Q: How can a small helical binder grip a surface that mixes greasy tyrosine and isoleucine side chains with charged lysine, arginine and aspartate? That is the problem at this site on bacterial tRNA 2-thiouridine synthesizing protein E.

Target: MPIIEYGSLKINVDDEGYLVNFDDWNEQVACALAEREGIEELTKERIDILKFVRDYYKKYNYFPILNAVCRNVHQPKNCVNEQFMDPLTAWKLAGLPKPDEDVINIIEYGQTPT

Starting binder: SPRAAAEQALRVAQEILAEADPAVIADDFEEVYQTLLRFAEFKGVGMRRELERFRRQIRAYRRRQ

Predicted complex (target, then binder):
Amino acid sequence: MPIIEYGSLKINVDDEGYLVNFDDWNEQVACALAEREGIEELTKERIDILKFVRDYYKKYNYFPILNAVCRNVHQPKNCVNEQFMDPLTAWKLAGLPKPDEDVINIIEYGQTPT
Amino acid sequence: SPRAAAEQALRVAQEILAEADPAVIADDFEEVYQTLLRFAEFKGVGMRRELERFRRQIRAYRRRQ
């Protein structure tokens, strides 16, 4: 089972890089995940989004679907795409589990896929 | 299944709408409605009645804001 080492942290991830234990997440864990995804710096703006996404998932037991994420973190309307390129990357860095294919398709269709 | 995924997404959206959180505006739900409408057509899922009811709920919500 893969383990990411980040400083003194040992982080359990699956073969696709998803965090195995949801409750292991903190900002340092998020930084380690972000580095693997090619996001060099988790700014405050990025961290605020990830924390909101985690709170949303805890409350509704479901992934955010183009809701008021950006308004709640006081950022411009397209903040998730601007900070992370797409919502699926943001959710992965927030330590959410991998969505099934139908959920992925719903999210991608909301971004006007071809 | 595509239907189950769309129904769950709709149920969660309706749950959020019912909470009447002032930080969530009608346009946020309109985007969800359009997303689910396009997804349902692409996958051949019959959800017209459910989606039209959701759209009416969005319009009522907009009038309250």

A: It has to cover the nonpolar patches while leaving the charges with partners or water. The 65-residue starting binder uses two helices and the loop between them. All structures and outcomes here are computed predictions, not laboratory measurements. Each trial changes the working design, the best binder so far, and is judged against it.

Q: What does E31N do? Binder E31, in helix 2, forms a salt bridge with target K77.

A: It is predicted to be harmless but no help, so E31 stays. Asparagine only grazes target N67 and G110, which suggests that the bridge is worth little.

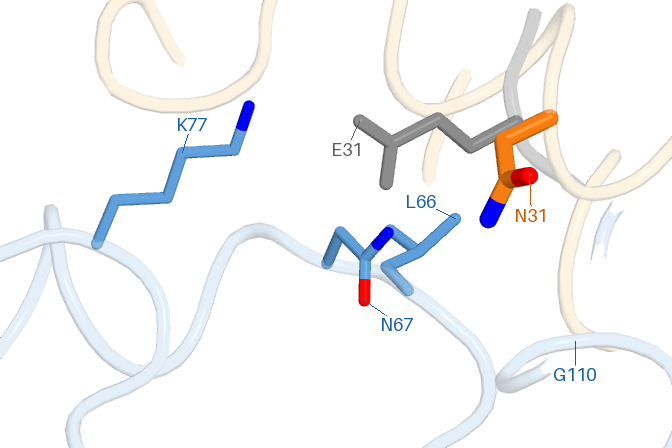
E31N near target L66, N67, K77 and G110, with the old side chain gray, the new one orange and target residues blue. Here and below, any dashes link polar atoms that lie close in one sampled model; the text goes by what most predictions agree on, which may be fewer bonds.

Q: And A5K/I25V/R38P? A5 in helix 1 rests on target D102, loop residue I25 on target R71, and R38 in helix 2 on target Y109.

A: That is a large predicted loss, with no reliable placement of the binder. Proline may break helix 2, but its effect cannot be separated from the others.

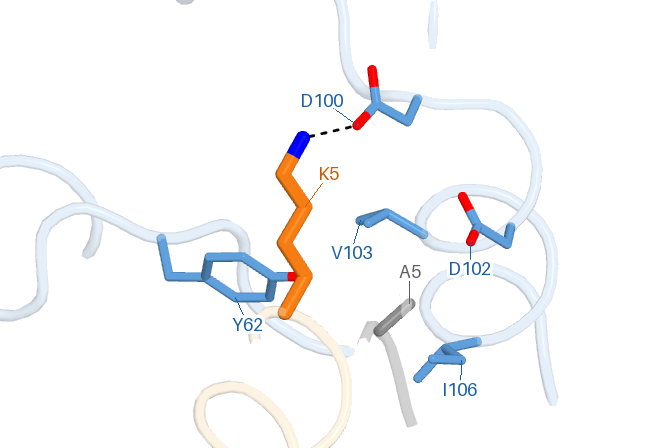
A5K near target Y62, D100, D102, V103 and I106.

Q: What about S1H/D28W/L36K? D28, in helix 2, touches target A68 and pairs with R71, while binder S1 and L36 brush target D102 and I106, respectively.

A: This is expected to be a much weaker binder, and its position is uncertain. Losing the salt bridge or putting lysine beside a nonpolar patch could each contribute.

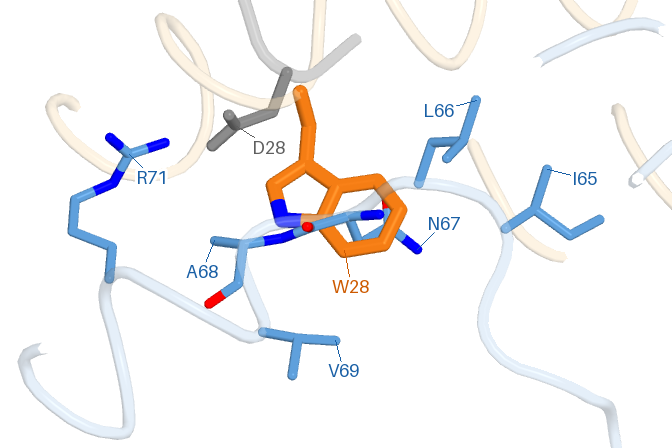
D28W laid onto the earlier pose, near target I65, A68 and R71.

Q: F39Y adds a hydroxyl to a helix 2 ring lying against target N105 and I106. Does it matter?

A: It brings a predicted gain and joins the working design. Tyrosine keeps both contacts and also reaches target Y109, probably covering this partly polar patch more fully.

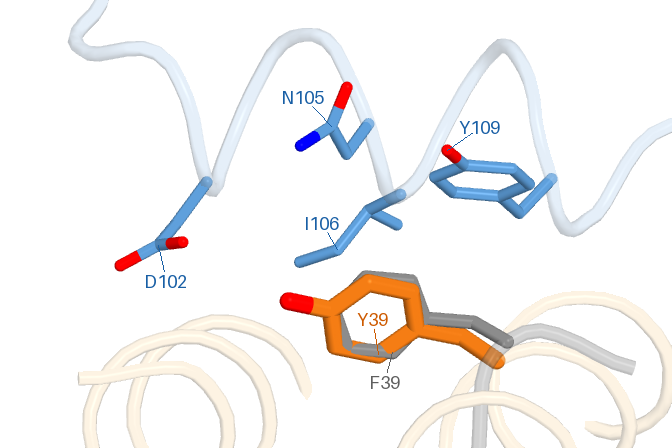
F39Y near target D102, N105, I106 and Y109.

Q: How does A9P fare, where helix 1 meets target Y62?

A: It underperforms badly in silico. Proline still touches Y62, but binder S1 loses its backbone hydrogen bond to target D102. Lacking an amide hydrogen, proline probably distorts the helix.

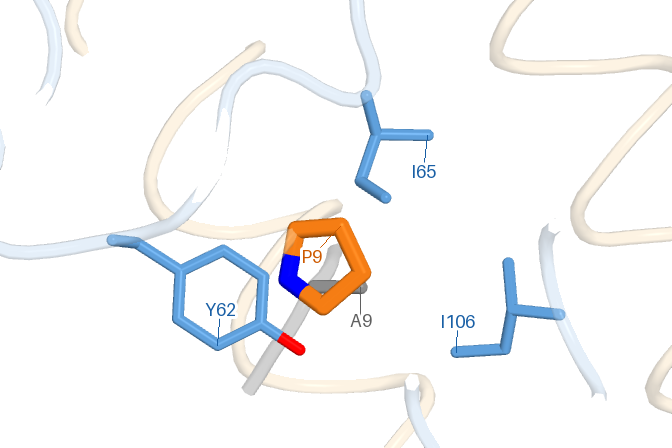
A9P near target Y62, I65 and I106.

Q: What of D28Y? The aspartate now sits against target L66 and A68 and pairs with R71.

A: The change is predicted to be harmful. Tyrosine contacts target Y56, A68 and V69, hydrogen bonding to Y56 and the I65 backbone. That apparently cannot repay the loss of the R71 bridge, along with binder A23's backbone bond to R71 and binder E19's bridge to target K59.

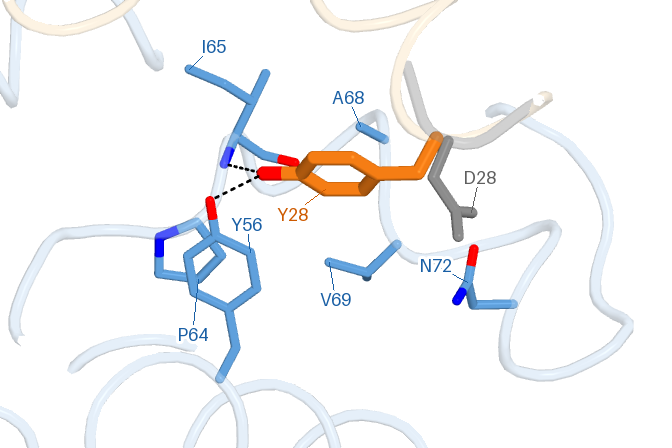
D28Y near target Y56, I65, A68 and V69, with the old binder laid onto the new pose.

Q: And E19K/A23L/F29E? E19, in helix 1, bonds to target K59 and Y60. Loop residue A23 touches target F52 and bonds through its backbone to R71 and N72. F29, in helix 2, meets target L66.

A: Together they are predicted to destabilize the complex severely, leaving no dependable pose. Charge repulsion, a crowded loop and lost nonpolar contact are all possible causes.

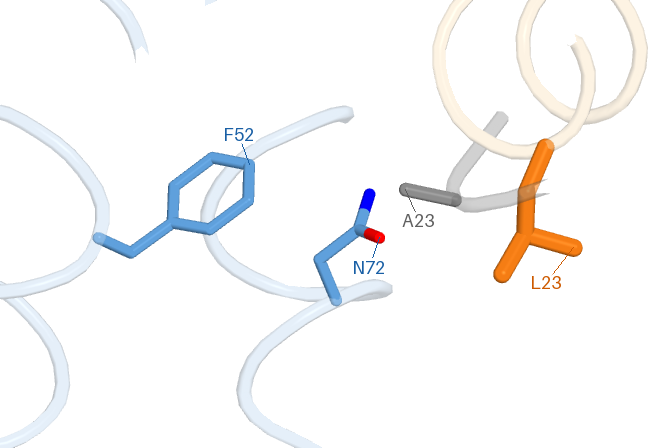
A23L near target F52 and N72.

Q: What happens with A23G/R38D/Y39R? Besides that loop alanine, it replaces R38, which hydrogen bonds to target T112 and the G110 backbone, and Y39, which covers target N105, I106 and Y109.

A: The predicted loss is large. Glycine only skims target R71 and N72, aspartate finds no lasting partner, and arginine keeps just I106. Binder F42 also leaves target Y109. Both the loop and helix 2 seem to loosen, so no single change takes the blame.

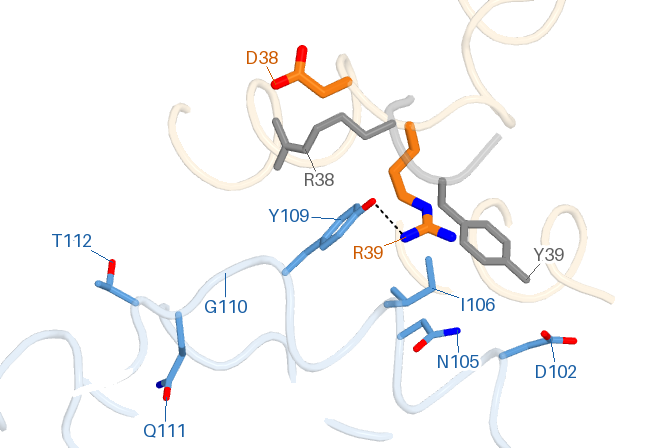
Y39R and R38D near target N105, I106, Y109, G110 and T112.

Q: D28Q puts a neutral amide in place of the acid paired with target R71. What follows?

A: A much weaker binder is expected. Glutamine touches target A68 but makes no salt bridge. In the binder's loop, A23 loses its bond to R71, and D21 its bonds to target K59 and Y60. The aspartate may therefore help seat the whole loop.

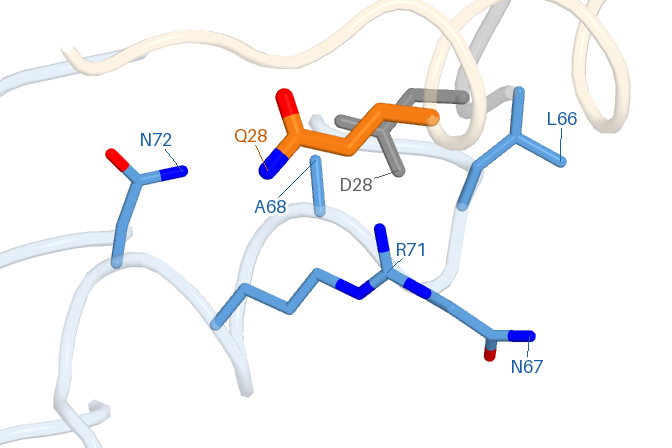
D28Q near target L66, A68, R71 and N72.

Q: And I16L, where helix 1 lies against target Y56 and Y60?

A: The prediction is essentially unchanged, so I16 stays. Leucine keeps only Y60, and binder E19 loses its bridge to target K59, suggesting that neither lost contact is critical.

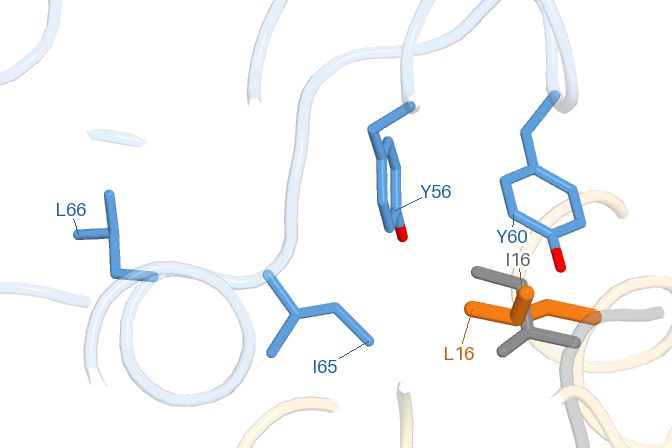
I16L near target Y56, Y60, I65 and L66.

Q: How about E19Y/L36R/F42M? E19 bonds to target K59 and Y60, while in helix 2, L36 grazes target I106 and F42 leans on target Y109.

A: The set is predicted to be very harmful, and no trustworthy pose emerges. As with L36K, a charge near target I106 may be costly, but neither change appears alone.

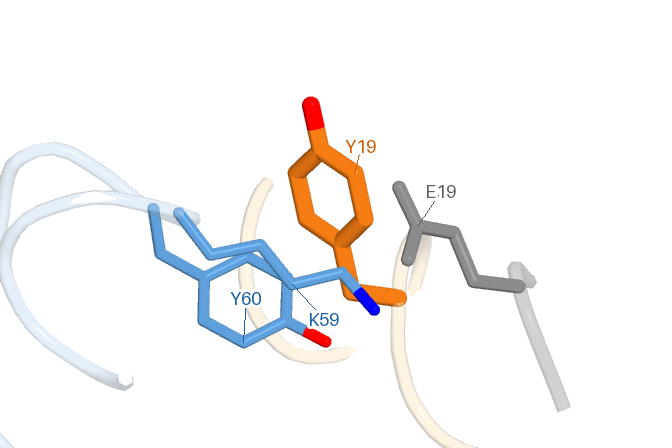
E19Y laid onto the earlier pose, near target K59 and Y60.

Q: What does D28P do, replacing the aspartate that contacts target L66, A68 and R71?

A: It gives a large predicted loss. Proline keeps A68, but the binder shifts and its A23 loses the backbone bonds to target R71 and N72. Binder E31 pairs with R71 instead, apparently a poor substitute.

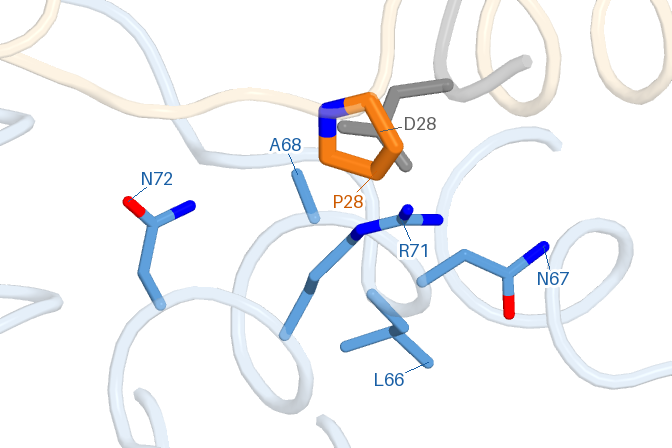
D28P near target L66, A68, R71 and N72.

Q: And T35I? This helix 2 threonine touches target I106 and G110.

A: It outperforms the working design in silico and is kept. Isoleucine retains only G110, while binder P2 gains contact with target D102, and binder R38 with target Y109. A nonpolar side chain may suit this spot, though the contacts alone do not explain the gain.

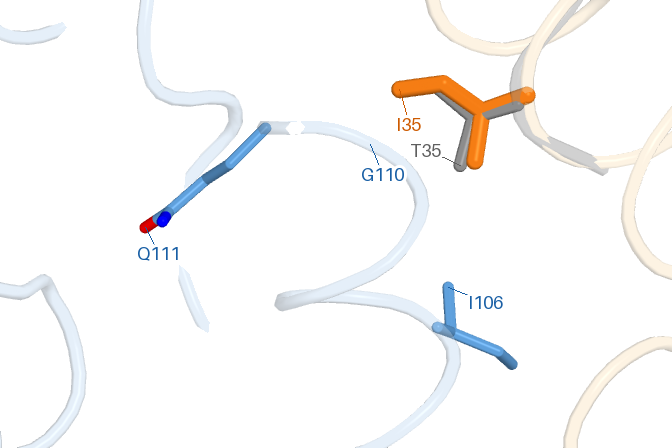
T35I near target I106, G110 and Q111.

Q: What about A6S, at a helix 1 position that scarcely reaches target I106?

A: It is predicted to be neutral and is not adopted. Serine is just as peripheral, which probably explains the indifference.

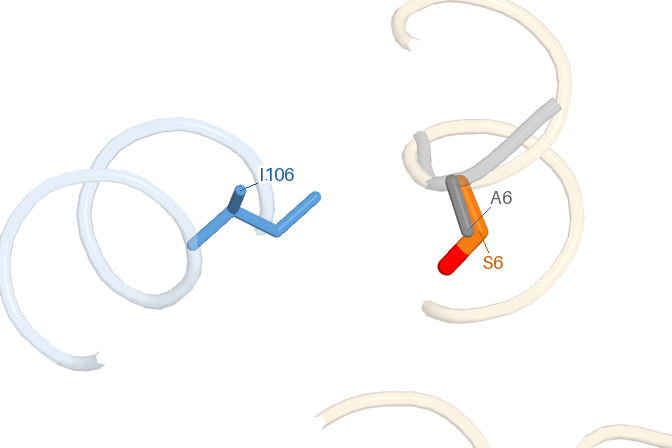
A6S near target I106.

Q: Binder E31 now hydrogen bonds to target N67. How does E31S fare?

A: It is predicted to destabilize the complex. Serine hardly reaches N67, and binder D21, A23 and R38 lose packing against target Y60, F52 and Y109, respectively. The hydrogen bond may matter here, whereas the harmless E31N replaces a glutamate paired with target K77.

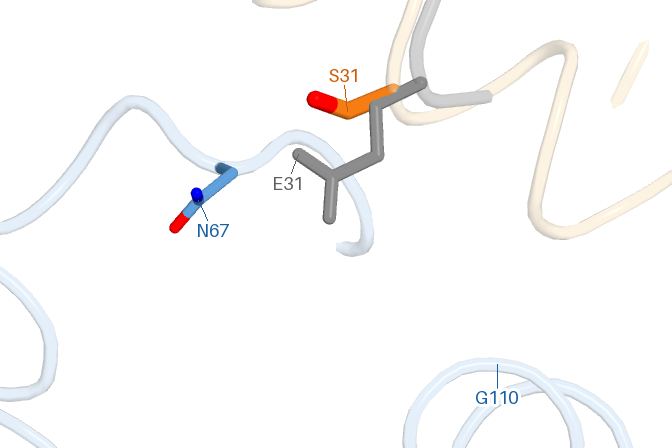
E31S near target N67 and G110.

Q: And E19Q/I25D/R38K? E19 bonds to target K59 and Y60, I25 rests on target R71, and R38 now touches target Y109 and T114.

A: The trio is predicted to be helpful, and all three enter the working design. Aspartate keeps the R71 contact and adds a salt bridge, lysine holds Y109, and glutamine only brushes K59 and Y60. The new bridge is a plausible cause, but no trial isolates it.

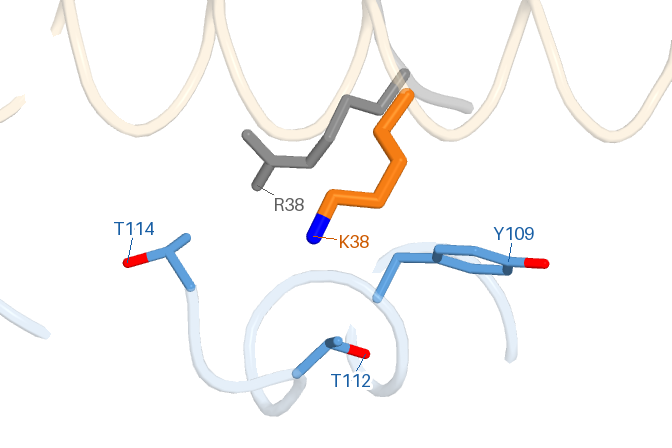
R38K near target Y109, T112 and T114.

Q: What does Q8R do, where helix 1 touches target Y62?

A: It makes no appreciable difference in silico, so Q8 stays. Arginine keeps Y62 and adds a hydrogen bond to the target's N61 backbone, perhaps offset by the cost of ordering a flexible side chain.

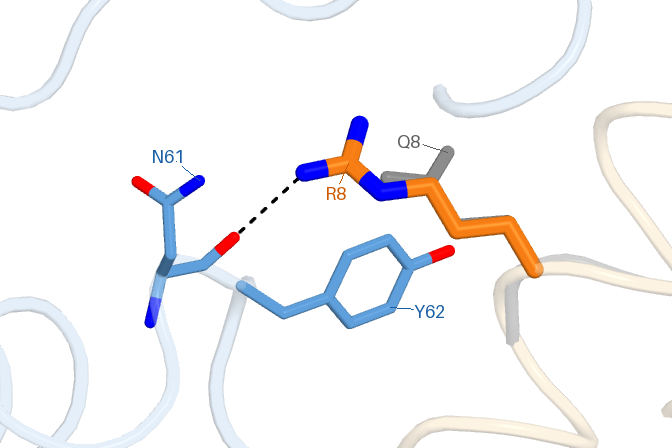
Q8R near target N61 and Y62.

Q: And V24F? This loop valine makes only glancing contact with target Y56, I65, A68 and R71.

A: It is expected to be a weaker binder. The ring settles against Y56 and A68, but binder D21 and D25 lose packing against target Y60 and R71, respectively. Its bulk may displace the loop.

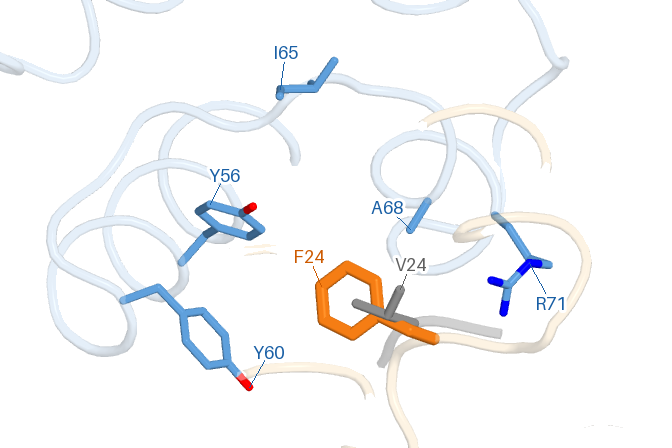
V24F near target Y56, Y60, I65, A68 and R71.

Q: Which design is best overall?

A: The one carrying E19Q/I25D/T35I/R38K/F39Y, a large predicted gain over the start, with a confidently modelled interface.

Final binder: SPRAAAEQALRVAQEILAQADPAVDADDFEEVYQILLKYAEFKGVGMRRELERFRRQIRAYRRRQ

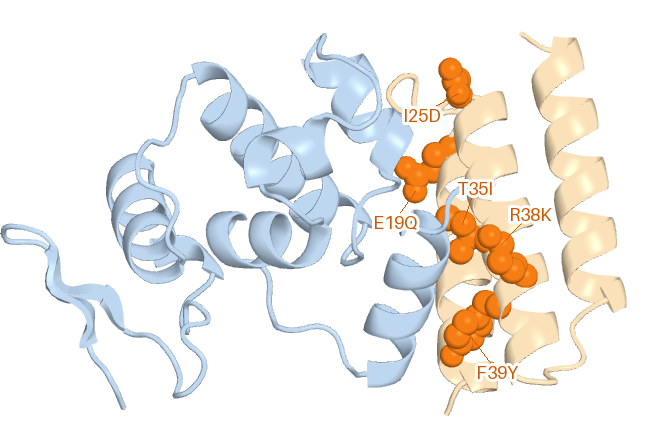
The final complex, with the target pale blue, the binder pale orange and side chains that differ from the start as orange spheres.

Q: So what does this target want from a binder?

A: The predictions favor acidic partners for target R71. Binder D28 has the strongest support, since every replacement tried underperforms, while D25 is supported only as part of a group. They also favor a loop with small residues at 23 and 24, where A23 bonds to target R71 and N72, and D21 to target K59 and Y60.

In helix 2, they favor isoleucine at 35 and tyrosine at 39, which join L36, K38 and F42 over target N105, I106, Y109 and G110, plus glutamate at 31 for target N67. Helix 1 supplies nonpolar A9, V12 and I16 against target Y60 and Y62.

They disfavor proline in the helices, a bulky ring at 24 and, less certainly, positive charge at 36 or 39. Extra contacts tend not to pay when they disturb the network around target R71.